# Minibinder interface on a DUF559 domain-containing protein

A histidine on one of the target's helices, with a ring able both to stack and to hydrogen-bond, was the most distinctive residue of this site. Nearby lay hydrophobic side chains, several acids and a loop phenylalanine. The target was a DUF559 domain-containing protein from Cystobacterineae, possibly a single domain of it, and the binder was a helical miniprotein of 65 residues.

Target sequence: MPKRKNVVSGDVPEHMKDLAQENRENPTEAEAILWKQLMNKNLGVTFWRQHCLNIDDHNYIVDFFCESLNLVVEVDGPAHQFNQKNDAIREWRIKKLGTRMMRFSNEEVLKNPKRVANKILNAMNEI

Starting binder: MTPKEIADAYFDEFLGNSPMEAYFRRAFASGDIEGLERAKERFAADKTTRRVLRLLIRKLREVLA

All structures and changes in binding came from a computer model's assessment of predicted interfaces, not from measurement. Each trial mutated the parent, meaning the best design up to that point, and was compared with it.

## Helices 1 and 4 across the site

Trial 1 was p.Tyr10Trp/p.Leu55Glu. In binder helix 1, Tyr10 lay against target His15 and hydrogen-bonded to target Asp18, while Leu55 in helix 4 rested on the target's Asp18, Leu19 and Glu22. Predicted affinity fell sharply, and the variant could not be placed reliably. Tryptophan lacks the tyrosine hydroxyl, and a glutamate between target acids would probably be repelled.

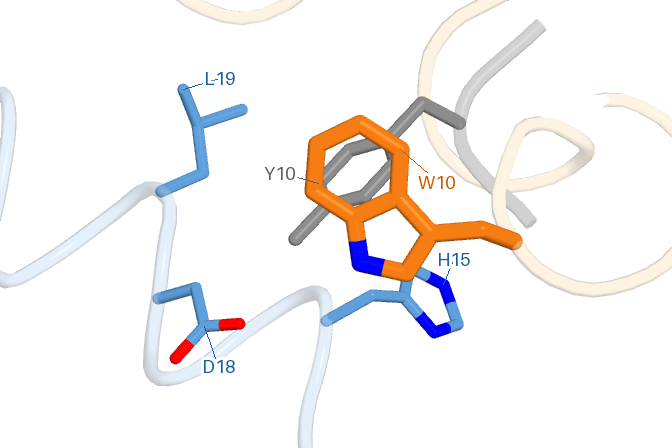
p.Tyr10Trp laid onto the parent's pose near target His15, Asp18 and Leu19, with the old side chain gray, the new one orange and target residues blue. In every panel, a dashed line is a polar contact in that particular model; the text goes by what most predictions agree on, which may be fewer bonds.

Trial 2, p.Ala45Val/p.Lys47His, changed a loop alanine with no steady target contact and a helix 4 lysine. That lysine formed salt bridges with target Glu31 and Asp63 and hydrogen-bonded to the target's Val75 backbone. The calculation strongly disfavored the pair and left its orientation uncertain. Histidine, shorter and mostly neutral, seemed a poor substitute in this acidic pocket.

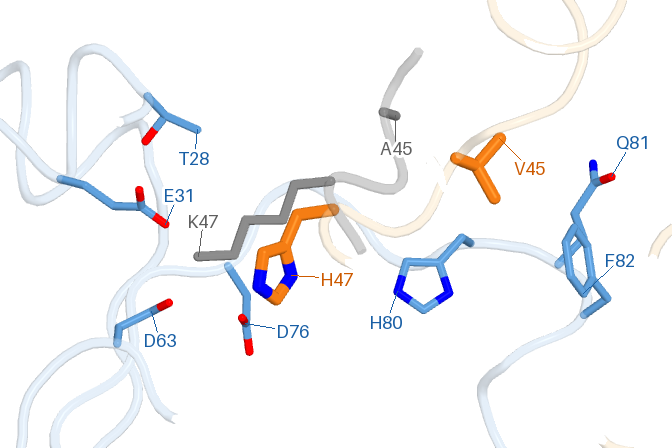
p.Ala45Val/p.Lys47His laid onto the parent's pose, with target residues including Glu31, Asp63 and Asp76.

In trial 3, p.Glu13Pro/p.Arg54Glu, the binder's Glu13 had been hydrogen-bonded to target His15, and its Arg54 had leaned on and hydrogen-bonded to target Asn26. A large predicted loss followed, with no dependable model of the complex. Proline may have distorted helix 1, and the charge reversal brought an acid toward an already acidic surface.

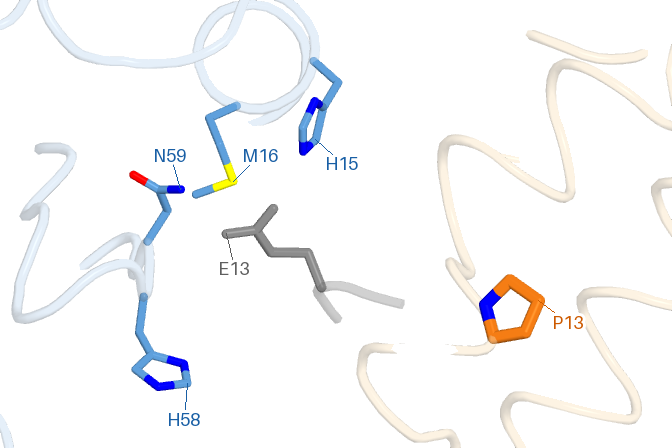
p.Glu13Pro laid onto the parent's pose near target His15, Met16 and Asn59.

Trial 4 tested p.Thr49Ile/p.Lys59Phe in helix 4, where Thr49 hydrogen-bonded to target Asn83 and Lys59 paired with target Asp18. Predicted binding was reduced. The binding mode was unresolved, but neither hydrophobic replacement could have supplied the old polar interaction.

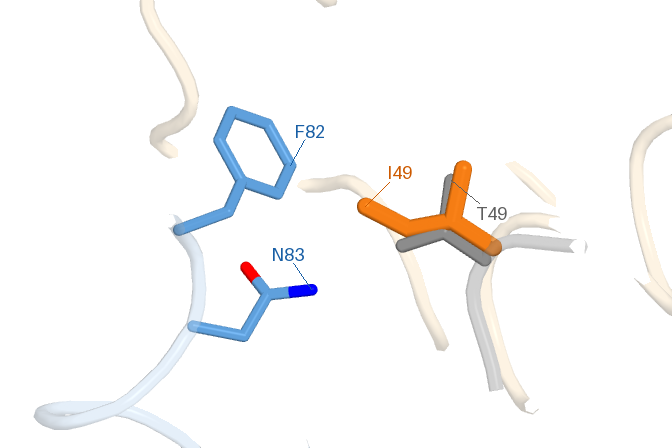
p.Thr49Ile beside target Phe82 and Asn83.

## Around target His15 and the neighboring helix

Trial 5 introduced p.Lys4Gln/p.Ala9Leu in helix 1. Lys4 had no lasting target contact, whereas Ala9 touched target His15 and hydrogen-bonded to it through the backbone. Predicted affinity rose, and this variant became the parent. Leu9 lay against His15 without the hydrogen bond, binder Glu13 now pressed against that ring too, and Gln4 stayed clear. Fuller coverage of the histidine was a plausible cause, although the mutations were not tested separately.

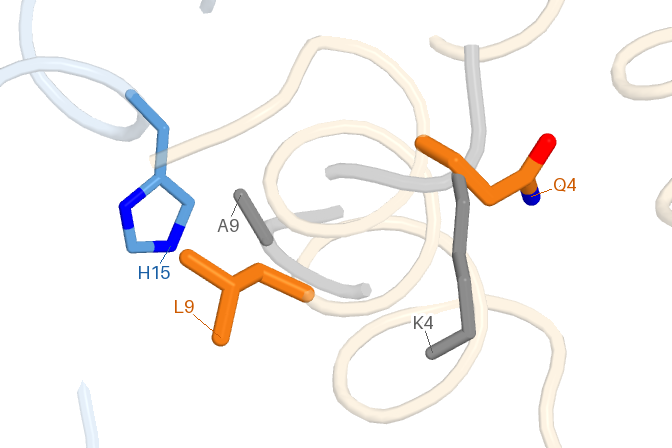
p.Lys4Gln/p.Ala9Leu with target His15.

Trial 6 combined p.Phe14Asn/p.Arg51Lys. Binder Phe14 covered target Met16 and Leu19. Arg51, in helix 4, ran along target Asn23, hydrogen-bonded to the target's Asn26 backbone and paired with its Glu31. The mutations were predicted to destabilize the complex severely, and no trustworthy arrangement emerged. Asparagine probably left the hydrophobic patch uncovered, while lysine kept the charge but lacked arginine's broad hydrogen-bonding head.

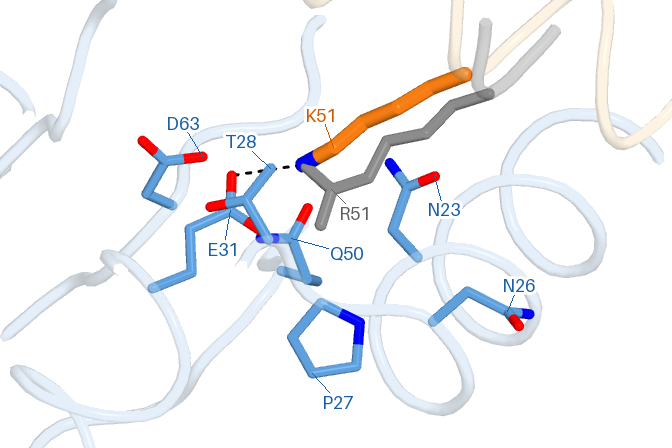
p.Arg51Lys among target residues including Asn23, Asn26 and Glu31.

For trial 7, p.Leu9Phe/p.Ala45Val, the parent had Leu9 against target His15 and Ala45 just grazing target Asp76. The result was a predicted loss. Phe9 reached target Met16 as well as His15, and Val45 met target Ala79, but binder Glu13 lost both its hydrogen bond and its packing with His15. The larger ring may have crowded out the glutamate.

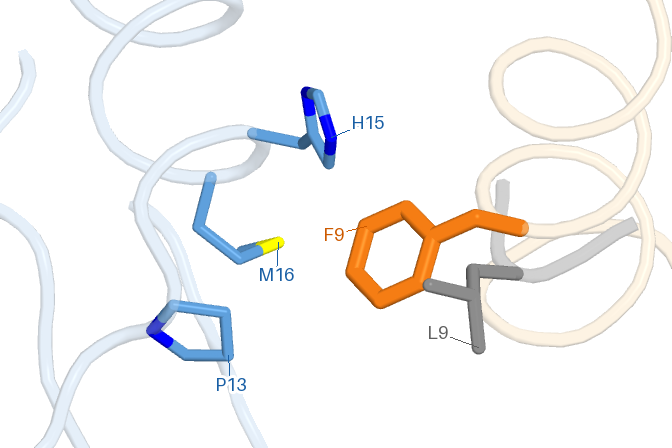
p.Leu9Phe near target Pro13, His15 and Met16.

Trial 8, p.Leu9Ala/p.Glu13Leu, replaced binder residues that both lay against target His15, with Glu13 also hydrogen-bonding to it. Predicted affinity fell. Ala9 regained its backbone hydrogen bond, and Leu13 spread over the target's His15, Met16 and Leu19. Elsewhere, binder Tyr10 left target Leu19, binder Pro19 left target Phe82, and the hydrogen bond to target Asn86 passed from binder Asn17 to the binder's Leu15 backbone. Extra hydrophobic contact at position 13 apparently did not make up for these changes.

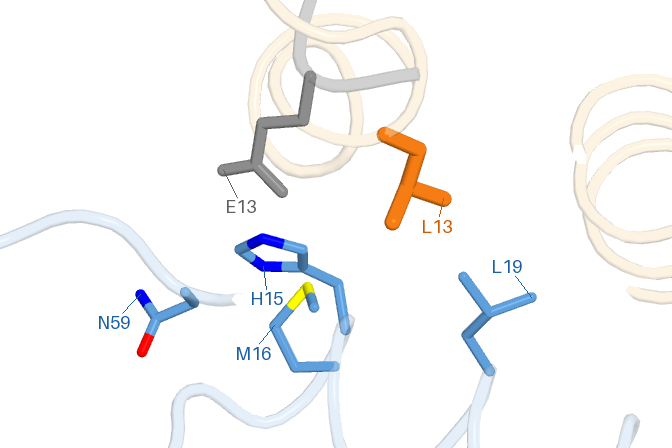
p.Glu13Leu with target His15, Met16, Leu19 and Asn59.

## The loop after helix 1 and the flanking helices

Trial 9 was p.Pro3Val/p.Gly16Lys, near the start of helix 1 and in the loop following it. Neither residue held a steady target contact in the parent. The calculation favored the variant, which was carried forward. Val3 remained off the interface, and the Lys16 backbone hydrogen-bonded to target Asn86 as binder Asn17 let go of it. That exchange did not readily explain the gain.

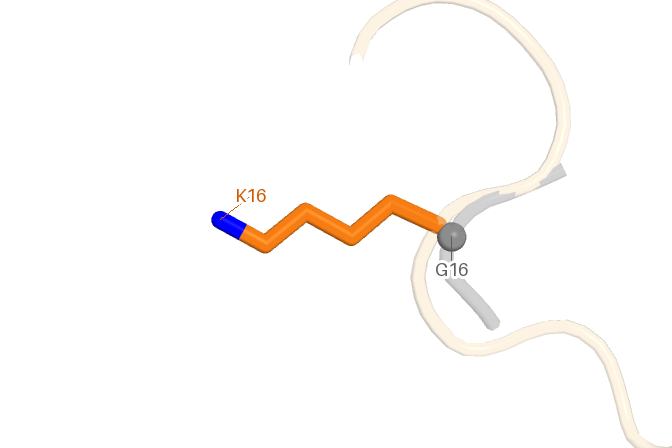
p.Gly16Lys, with no target residue close enough to be drawn.

In trial 10, p.Lys16Ile/p.Ser18Arg altered the same binder loop, where Lys16 made its backbone bond to target Asn86 and Ser18 brushed target Asn83. Predicted binding was greatly reduced. Both new residues only skimmed Asn83, and the bond from position 16 was gone. Branched isoleucine might have restricted the loop's shape, though the contacts said little about so large a drop.

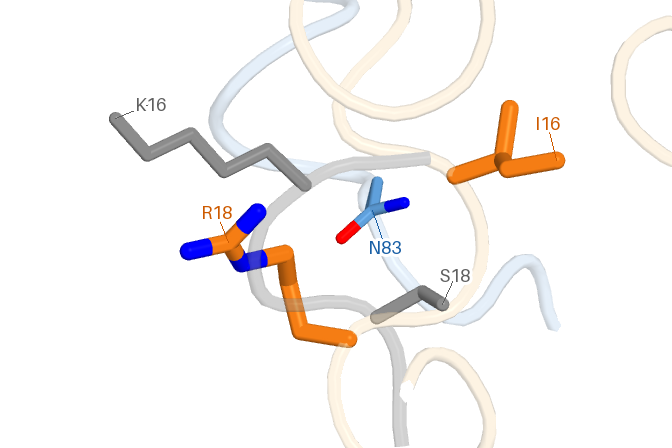
p.Lys16Ile/p.Ser18Arg near target Asn83, with the old binder laid onto the new pose.

Trial 11 made p.Leu9Pro/p.Arg51Phe, replacing the leucine against target His15 and the arginine that lay along target Asn23 and paired with target Glu31. Predicted affinity fell steeply, and the model found no convincing placement. Proline within helix 1 and an uncharged ring facing Glu31 were both credible causes.

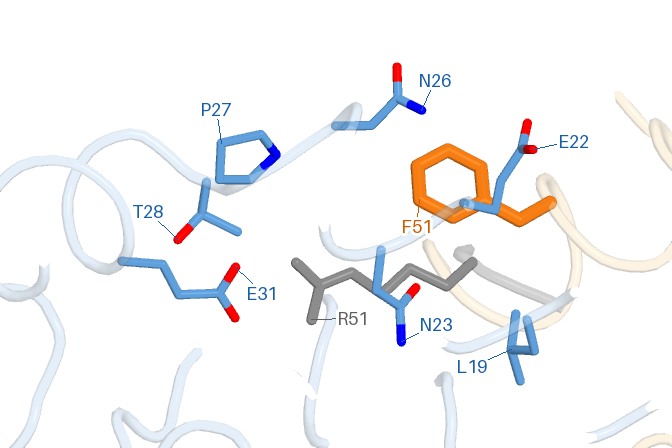
p.Arg51Phe among target residues including Glu22, Asn23 and Glu31.

Trial 12, p.Met20Gln/p.Leu55Val, involved a loop methionine without a steady partner and the leucine resting on target Asp18, Leu19 and Glu22. Predicted binding was essentially unchanged, and the parent was kept. Gln20 made no lasting contact, Val55 retained Leu19 and Glu22, and binder Asp46 gained a hydrogen bond to target Asn83. A smaller hydrophobic residue seemed sufficient at position 55.

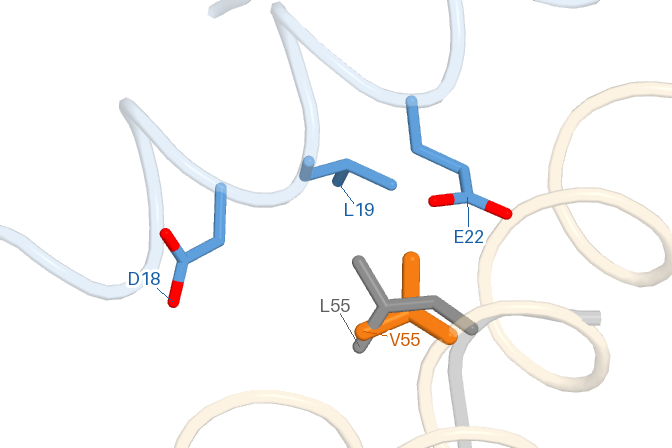
p.Leu55Val facing target Asp18, Leu19 and Glu22.

Trial 13 tested p.Tyr10Thr/p.Lys16His. Binder Tyr10 now hydrogen-bonded to the backbone of target His15 and lay against both that residue and target Leu19, while the Lys16 backbone bonded to target Asn86. The pair was heavily disfavored by the calculation. His16 preserved the backbone bond, but Thr10 scarcely reached His15, which pointed to the missing tyrosine as the likelier cause.

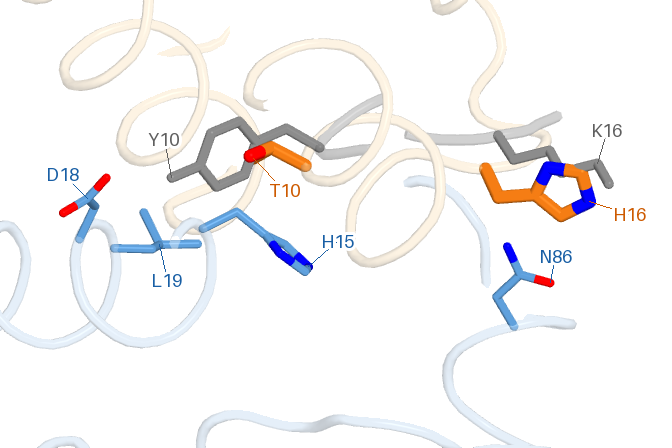
p.Tyr10Thr/p.Lys16His with target His15, Asp18, Leu19 and Asn86.

## Helix 4 and the His15 patch

Trial 14, p.Arg51His/p.Arg54Val, removed the binder arginine engaging target Asn23 and Glu31 along with the one engaging target Asn26. This brought a large predicted loss and an ill-defined complex. The shorter replacements presumably could not reach these polar partners, and they stripped positive charge from a helix facing acids.

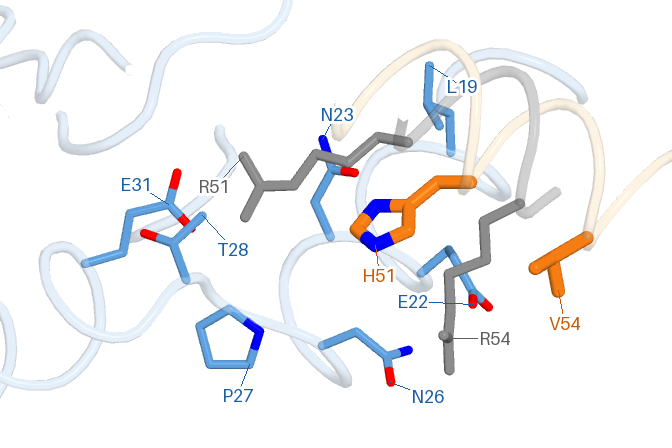
p.Arg51His/p.Arg54Val near target Glu22, Asn23, Asn26 and Glu31.

In trial 15, p.Tyr10Ala/p.Lys47Trp replaced the tyrosine on target His15 and Leu19 and the lysine held by the target's Glu31, Asp63 and Val75 backbone. The variant was predicted to destabilize the complex greatly, and its position could not be established. Alanine offered little surface, and tryptophan was probably too bulky for the lysine's pocket, besides being uncharged.

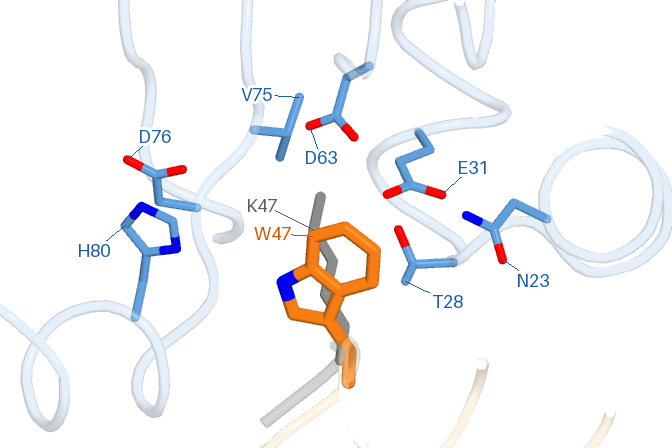
p.Lys47Trp among target residues including Glu31, Asp63 and Val75.

Trial 16 was p.Leu9Ile/p.Val63Ala. Binder Leu9 sat against target His15, and Val63, at the end of helix 4, had no steady target contact. Predicted binding was improved, making this the new parent. Ile9 kept the His15 contact, Ala63 stayed away from the target, and binder Tyr10 lost touch with target Leu19. Isoleucine may have fitted the ring better, but the contacts gave no clear explanation.

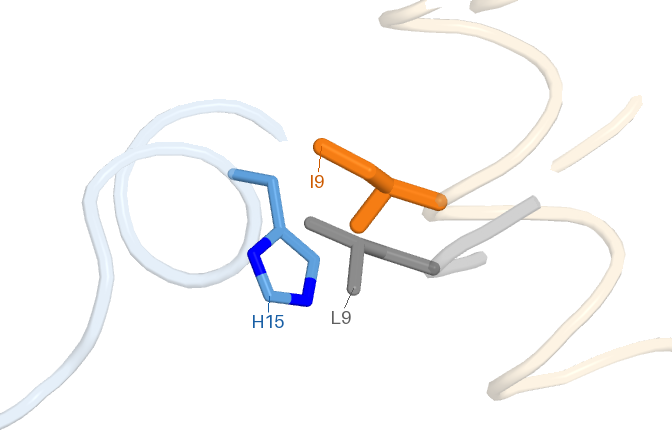
p.Leu9Ile beside target His15.

## Facing the target's Phe82 loop

Trial 17 paired p.Tyr10Thr/p.Asp46Tyr. Binder Tyr10 lay against target His15 and bonded to its backbone, and Asp46, in the loop before helix 4, lightly touched target His80. Predicted affinity fell a long way. Tyr46 settled against target Phe82, as did binder Met20 and Phe43, and binder Glu13 gained a hydrogen bond to target Asn59. However, Thr10 hardly met His15, and binder Val52 left target Leu19. As in trial 13, losing Tyr10 was the likely cost, and the added Phe82 contacts did not appear to offset it.

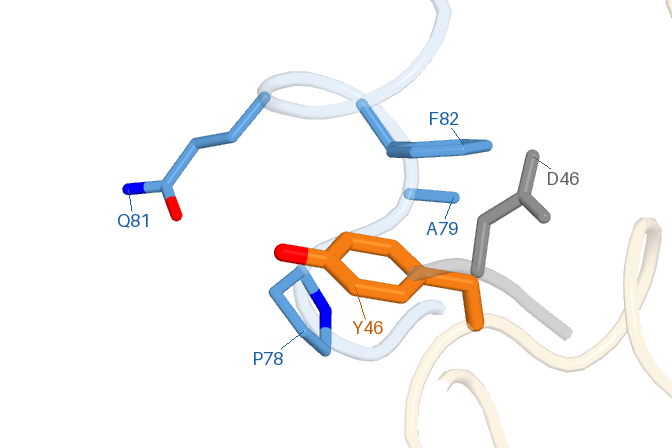
p.Asp46Tyr near target Pro78, Ala79, Gln81 and Phe82.

Trial 18, p.Asn17Gly/p.Met20Gly, changed the loop after helix 1, where Asn17 grazed target Phe82 and Met20 had no consistent partner. The outcome was a predicted gain, and both mutations were kept. The glycines added no contacts, and binder Glu13 stopped packing against target His15 while still hydrogen-bonding to it. The contacts did not account for the gain, though glycine may have relieved strain in the loop.

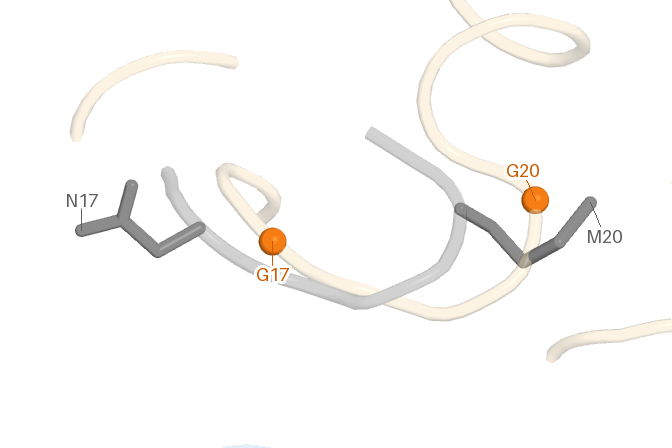
p.Asn17Gly/p.Met20Gly, with no target residue near enough to be drawn.

## The overall interface

The best design came from trial 18 and carried p.Pro3Val/p.Lys4Gln/p.Ala9Ile/p.Gly16Lys/p.Asn17Gly/p.Met20Gly/p.Val63Ala. Its predicted affinity was far above that of the starting binder, and its interface was modelled with confidence.

Final binder: MTVQEIADIYFDEFLKGSPGEAYFRRAFASGDIEGLERAKERFAADKTTRRVLRLLIRKLREALA

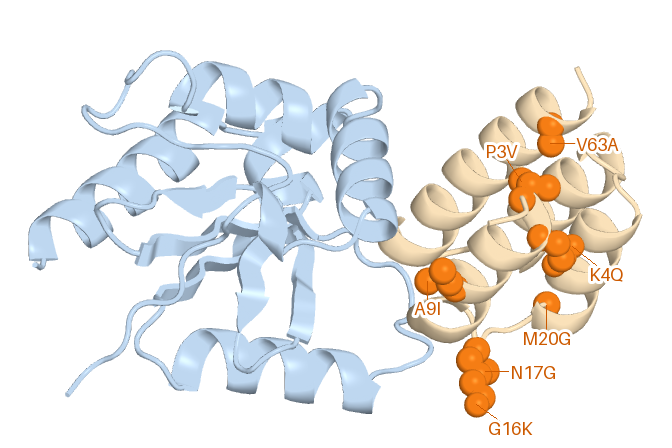
The whole final complex, with the target pale blue, the binder pale orange and side chains that differ from the start as orange spheres.

Because mutations always came in pairs, the preferences at single positions remained inferences. Around target His15, the predictions favored a medium aliphatic residue at binder position 9, tyrosine at 10 and a hydrogen-bonding glutamate at 13. Target Leu19 was covered by hydrophobic side chains: binder Phe14, which also met target Met16, Val52, and Leu55, where valine appeared tolerable.

Along helix 4, the favored designs kept long, positive side chains. Lys47 paired with target Glu31 and Asp63, Arg51 with Glu31, Arg54 and Arg58 with Glu22, and Lys59 with Asp18. Arg51 and Arg54 also hydrogen-bonded to target Asn26. Against target Phe82, the best design placed binder Ser18 and Pro19, flanked by glycines at 17 and 20.

The predictions disfavored variants that replaced Tyr10, made Phe14 polar, put proline within helix 1 or phenylalanine at 9, introduced acids into the binding face of helix 4, or replaced the basic residues at 47, 51, 54 or 59.